Interviewer: The target is dTDP-4-dehydrorhamnose 3,5-epimerase: MPFKVFKRLEIPDVILIEPVVFPDERGLFKEIYKRTDFLANGVPYDFVQANVSVSRRGVVRGLHYQLRPSEQGKLVTVLRGRIVDVAVDIRRRSPWFGKYVAVELSEDNHRLLWIPPGFAHGFQALEDDTLVLYLVTKEYNPKYERCIRWNDPEIGIPWPIKDAIVSKKDEKCSPLREAETNFEYS

The starting minibinder is: MKRRGATLKGVTLQSVMVFHRKKYILIFFDSLQNKYVVFIFDKKTKEIEVLELSKEEYEKRKNELLQ

The two are predicted to dock like this:
Amino acid sequence: MPFKVFKRLEIPDVILIEPVVFPDERGLFKEIYKRTDFLANGVPYDFVQANVSVSRRGVVRGLHYQLRPSEQGKLVTVLRGRIVDVAVDIRRRSPWFGKYVAVELSEDNHRLLWIPPGFAHGFQALEDDTLVLYLVTKEYNPKYERCIRWNDPEIGIPWPIKDAIVSKKDEKCSPLREAETNFEYS
Amino acid sequence: MKRRGATLKGVTLQSVMVFHRKKYILIFFDSLQNKYVVFIFDKKTKEIEVLELSKEEYEKRKNELLQ
Repeated sequence: MPFKVFKRLEIPDVILIEPVVFPDERGLFKEIYKRTDFLANGVPYDFVQANVSVSRRGVVRGLHYQLRPSEQGKLVTVLRGRIVDVAVDIRRRSPWFGKYVAVELSEDNHRLLWIPPGFAHGFQALEDDTLVLYLVTKEYNPKYERCIRWNDPEIGIPWPIKDAIVSKKDEKCSPLREAETNFEYS
Repeated sequence: MKRRGATLKGVTLQSVMVFHRKKYILIFFDSLQNKYVVFIFDKKTKEIEVLELSKEEYEKRKNELLQ
């Protein structure tokens, strides 16, 4: 049993995942993805690209998504440091449209977050040298890449570090009200 | 502003292993391509190395990688 928790969050399409961790004298071992366990627990996706980012304390990256037909589901975890990880529902006619879930992921809690297609994703690094791994269900496609303003007050994400460090590109993203989305809730 | 990544065309990943001495090491097995994709993150330098190894190459190197 390599995973002890698959928990649907307040937007139930978003799933919090906890692995079993096996420490020894050299460090630790854990599985961060196992296809059969994920299929059995509401993540019926394969991943086609694995990405790593490193961020200083206070950096916000997001809110990012890719439109159909290049829509991405993401499995996110932290290998070093700590983040608050955020998913915003952008499916038209969703009961949770414009609502978010936010979860702390860290080296210490070993948590993973499954964010399905139809959500915008962002995070804030809470420590220097924070290393984030994420697996995606479709490759990066700049033609379909979109973003929503990280601090949109109508979304109301309570970023823990108020003096956020944000790229110029992410600073220029439109608010949700003006954002392009082609996702539909069913 | 592309992050370091690798293409995982194999669809089926059976396990990923992380080792926490001086490095983080992430091992993916791509069963469609019958190869290992290994991410090596050095904790001190913050450098990321990505290796694509045949099964034979991985077996020869795994003791070295896990030291």

Designer: Every structure and outcome here is a computed prediction, unconfirmed by experiment.

Interviewer: Will changing the binder's Gln14 to Leu and Met17 to Leu strengthen its predicted binding?

Designer: Yes, greatly. Both strand residues only grazed the target. Leu14 now packs against the target's Ile32 and Tyr33 and makes backbone hydrogen bonds with them, while Leu17 rests on its Phe29. Nonpolar side chains plausibly suit these hydrophobic neighbours, though neither change earns the credit alone. This becomes the template, our best design so far.

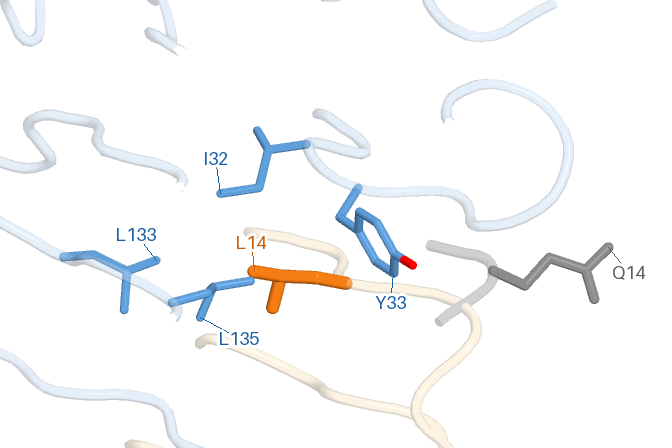
Gln14 to Leu near target Ile32, Tyr33, Leu133 and Leu135, with the old binder laid onto the new pose (old side chain gray, new orange, target blue). Throughout, dashed lines are the polar contacts of just the one model drawn; only those that persist from model to model count as bonds in the text.

Interviewer: With Ala6 to Leu and Phe19 to Pro, is modelled binding more or less avid?

Designer: Far less avid. Position 6 keeps its backbone bond to the target's Ala50, and position 19 still just brushes its Arg26. Those contacts explain little, but proline lacks an amide hydrogen and may disrupt the strand.

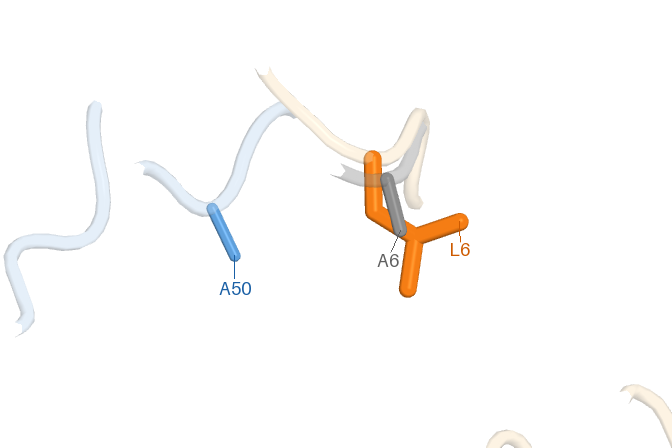
Ala6 to Leu beside target Ala50.

Interviewer: Would Lys2 to His and Ser15 to Asn be expected to raise or lower binding?

Designer: Lower it, most likely. Asn15 lies against the target's Phe29 as serine did, but His2 loses lysine's backbone bond to the target's Val54, perhaps freeing the binder's tip.

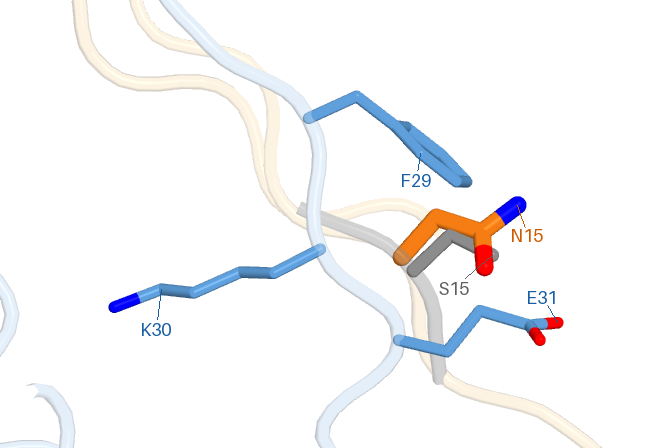
Ser15 to Asn beside target Phe29, Lys30 and Glu31.

Interviewer: Could Lys46 to Ala cost the binder some grip?

Designer: Yes, the predicted grip loosens. Lys46 forms a salt bridge with the target's Asp129. Alanine, short and uncharged, makes no lasting contact, which suggests the charge pair matters.

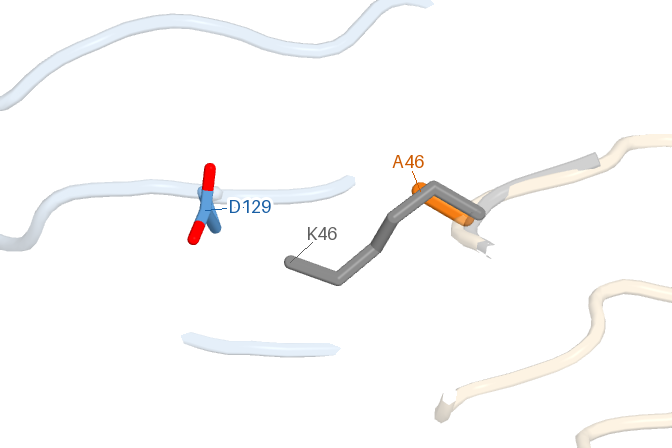
Lys46 to Ala beside target Asp129.

Interviewer: Will Val16 to Leu and Phe19 to Tyr let it engage more strongly?

Designer: No, far less strongly in the model. Val16 packs against the target's Lys30 and Ile32, with a backbone bond to Lys30; leucine keeps only the Ile32 contact. Beta-branched valine may hold the strand better. Tyr19, like phenylalanine, hardly reaches the target's Arg26.

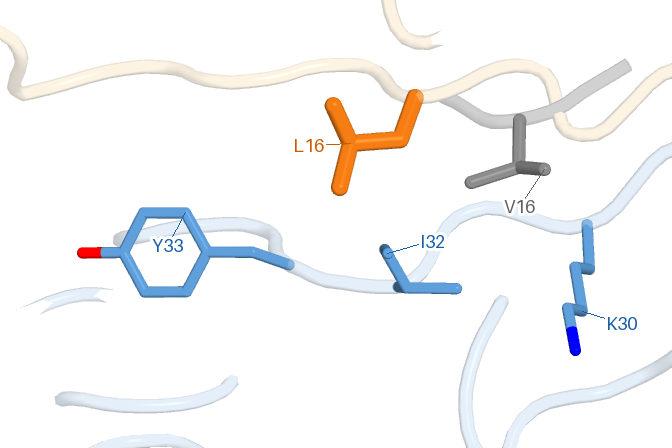
Val16 to Leu beside target Lys30, Ile32 and Tyr33.

Interviewer: Does Phe19 to His alone bind more or less avidly?

Designer: Less avidly, by prediction. Either ring only skims the target's Arg26, but the binder's Leu17 loses its packing against the target's Phe29. Phenylalanine may help position this strand.

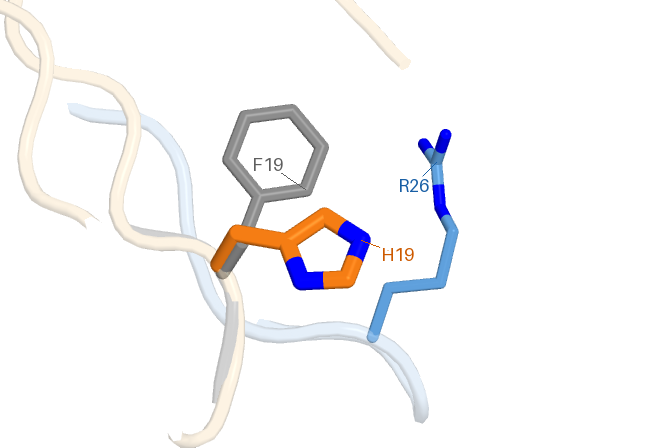
Phe19 to His beside target Arg26.

Interviewer: Should Ala6 to Leu with Tyr24 to Asn raise or lower expected binding?

Designer: Lower it sharply. Leu6 again keeps its backbone bond. Tyr24's ring lies against the target's Leu79 and Arg80, which the smaller asparagine scarcely reaches, and the binder's first two residues lose contacts too. Either change could be responsible.

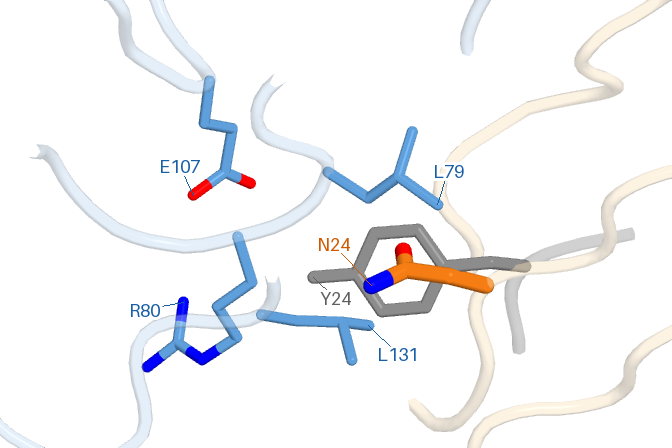
Tyr24 to Asn beside target Leu79, Arg80, Glu107 and Leu131.

Interviewer: Could Leu13 to Pro and Val16 to Ala weaken the grip?

Designer: Yes, the predicted loss is large, and the binder finds no reliable placement. Leu13 had packed against the target's Glu31 and Lys34, and Val16 against its Lys30 and Ile32. Both replacements shed hydrophobic surface, and proline may also distort the loop.

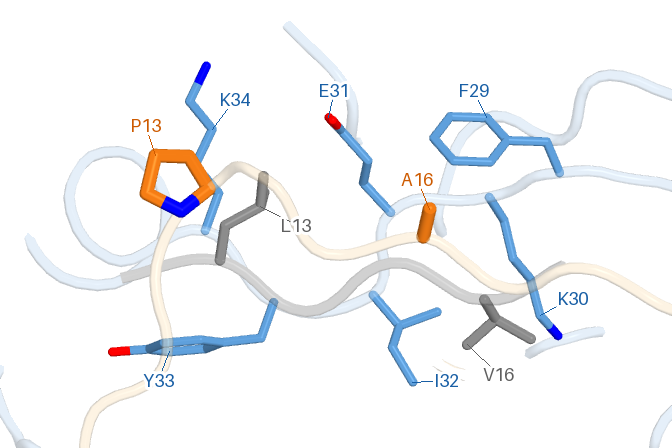
Val16 to Ala and Leu13 to Pro, laid onto the earlier pose beside target Phe29 through Lys34.

Interviewer: Will Gly5 to Ser strengthen engagement?

Designer: Yes, the model says so. Glycine barely meets the target's Ala50 and Asn51, whereas serine hydrogen-bonds to Asn51. The binder's Phe41 also gains packing against the target's Val54. A small hydroxyl seems to suit this polar spot, and Ser5 joins the template.

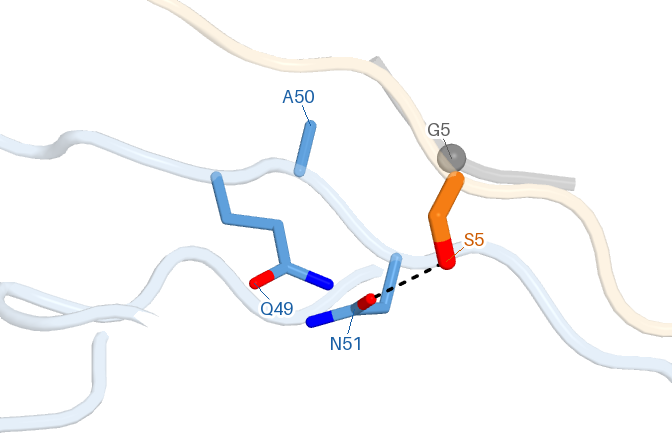
Gly5 to Ser beside target Gln49, Ala50 and Asn51.

Interviewer: With Arg3 to Lys and Gln33 to Asp, is binding more or less avid?

Designer: Far less avid, as modelled. Lys3 keeps arginine's packing against the target's Ser53, adds contact with its Asn51 and hydrogen-bonds to its Tyr134. Binder position 33 makes no steady contact either way. The contacts leave this drop unexplained.

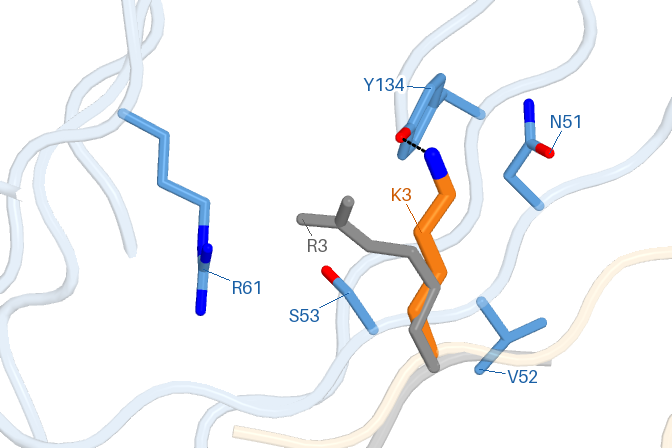
Arg3 to Lys beside target Asn51, Val52, Ser53, Arg61 and Tyr134.

Interviewer: Would Leu8 to Glu raise or lower binding?

Designer: Lower it steeply, the prediction says, leaving no dependable pose. Leu8 nestles against the target's Phe47 through Ala50, with a backbone bond to Val48. Burying a charge in that largely nonpolar patch is probably costly.

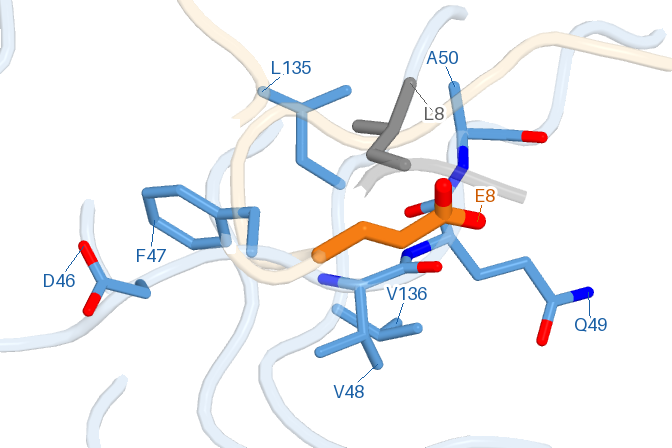
Leu8 to Glu, laid onto the earlier pose beside target Asp46 through Ala50, Leu135 and Val136.

Interviewer: Could Lys2 to Val and Phe19 to Glu cost some grip?

Designer: Yes, the computed grip loosens greatly. Val2 preserves the backbone bond to the target's Val54. In this template Phe19 packs against the target's Arg26, and glutamate hardly touches it despite their opposite charges. Losing the ring may contribute.

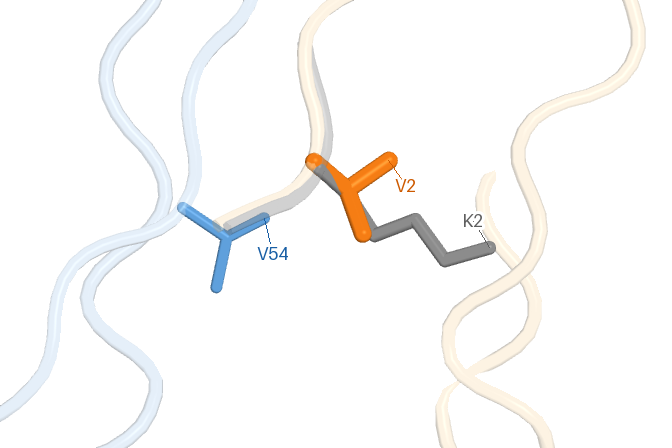
Lys2 to Val beside target Val54.

Interviewer: Will the binder's Phe29 to Leu and Asp30 to Ser let it engage more strongly?

Designer: Yes, more strongly by prediction. Neither strand position holds the target before or after, so the effect looks indirect. The pose shifts: the binder's Arg4 takes over from Lys2 in bonding to the backbone of the target's Val54 and forms a salt bridge with its Asp129. The binder's Arg3 also leaves the like-charged target Arg61. Both changes enter the template.

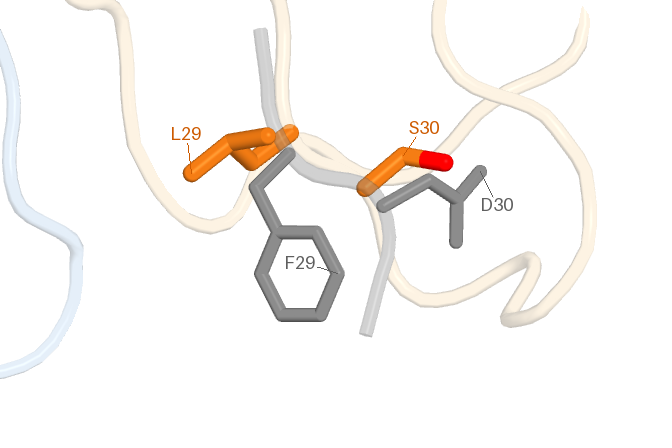
Phe29 to Leu and Asp30 to Ser, with no target residue near enough to draw.

Interviewer: Do Lys9 to Ser and Val18 to Gln make it more or less avid?

Designer: Far less avid, in the model. Ser9 loses lysine's packing against the target's Gln49 and Glu139. Val18 sat against the target's Lys30, Ile32 and Leu79, while polar glutamine packs and backbone-bonds with its Leu28 instead. The pose moves, undoing Arg4's new contacts.

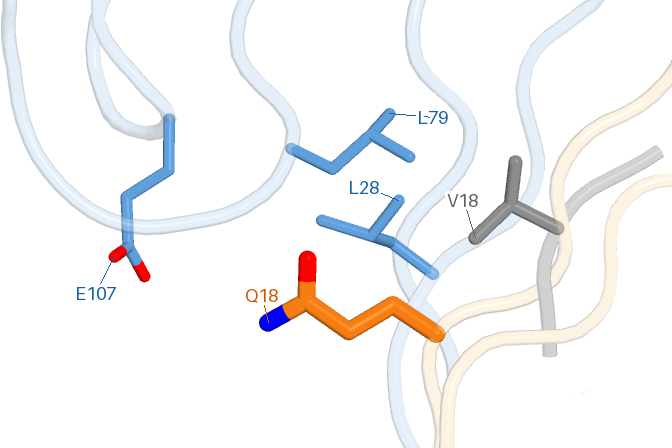
Val18 to Gln near target Leu28, Leu79 and Glu107, with the old binder laid onto the new pose.

Interviewer: Would Leu17 to Gly and Lys22 to Pro raise or lower expected binding?

Designer: Raise it, most likely. Gly17 gives up leucine's packing against the target's Phe29 and Glu31, and Pro22 just grazes its Arg26, where lysine had no steady contact. However, the binder's Val16 gains the target's Leu135, and its Ile25 and Ile27 gain Leu79. Reshaping the strand and loop may seat these hydrophobic neighbours better. The template takes both changes.

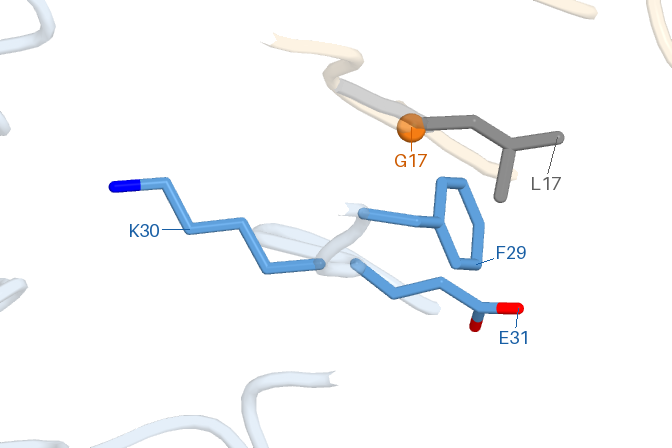
Leu17 to Gly beside target Phe29, Lys30 and Glu31.

Interviewer: Could Val16 to Asn and Phe41 to Lys loosen the grip?

Designer: Yes, it is predicted to loosen. Asn16 keeps the backbone bonds but loses packing against the target's Tyr33 and Leu135. Lys41 still touches the target's Val54 and Leu131, but takes over Lys46's salt bridge to Asp129 and brings a like charge beside the target's Arg80, where the ring had packed. Both sites seem to prefer nonpolar residues.

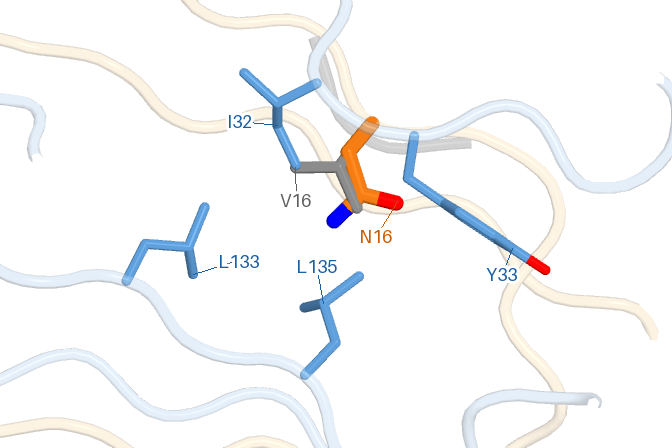
Val16 to Asn beside target Ile32, Tyr33, Leu133 and Leu135.

Interviewer: Which design is best overall?

Designer: The template carrying Leu14, Ser5, Leu29, Ser30, Gly17 and Pro22, predicted with a confident interface to bind far better than the start: MKRRSATLKGVTLLSVGVFHRPKYILIFLSSLQNKYVVFIFDKKTKEIEVLELSKEEYEKRKNELLQ

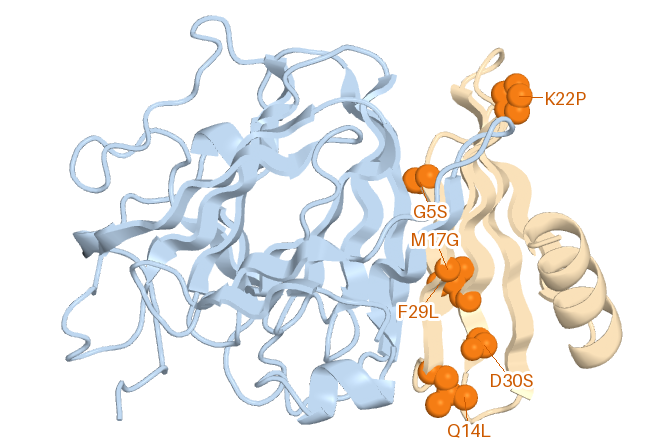
The final complex, target pale blue and binder pale orange, with side chains that differ from the start as orange spheres.

Interviewer: What does this target want from a binder?

Designer: The predictions favor backbone pairing along two target stretches: binder residues 4 to 10 with Val48 through Val54, and 14 to 20 with Leu28 through Arg35. They favor hydrophobic side chains around that pairing: the binder's Leu8, Leu13, Val16, Val18 and Phe41, with Phe19 against the target's Phe29, and Ile25 and Ile27 against its Leu79. They also favor serine at binder position 5, and Arg4 and Lys46 facing the target's Asp129.

They disfavor a charge at binder position 8 and the loss of Lys46's charge. Every replacement of Phe19 or Val16 also fares worse, though mostly alongside other changes.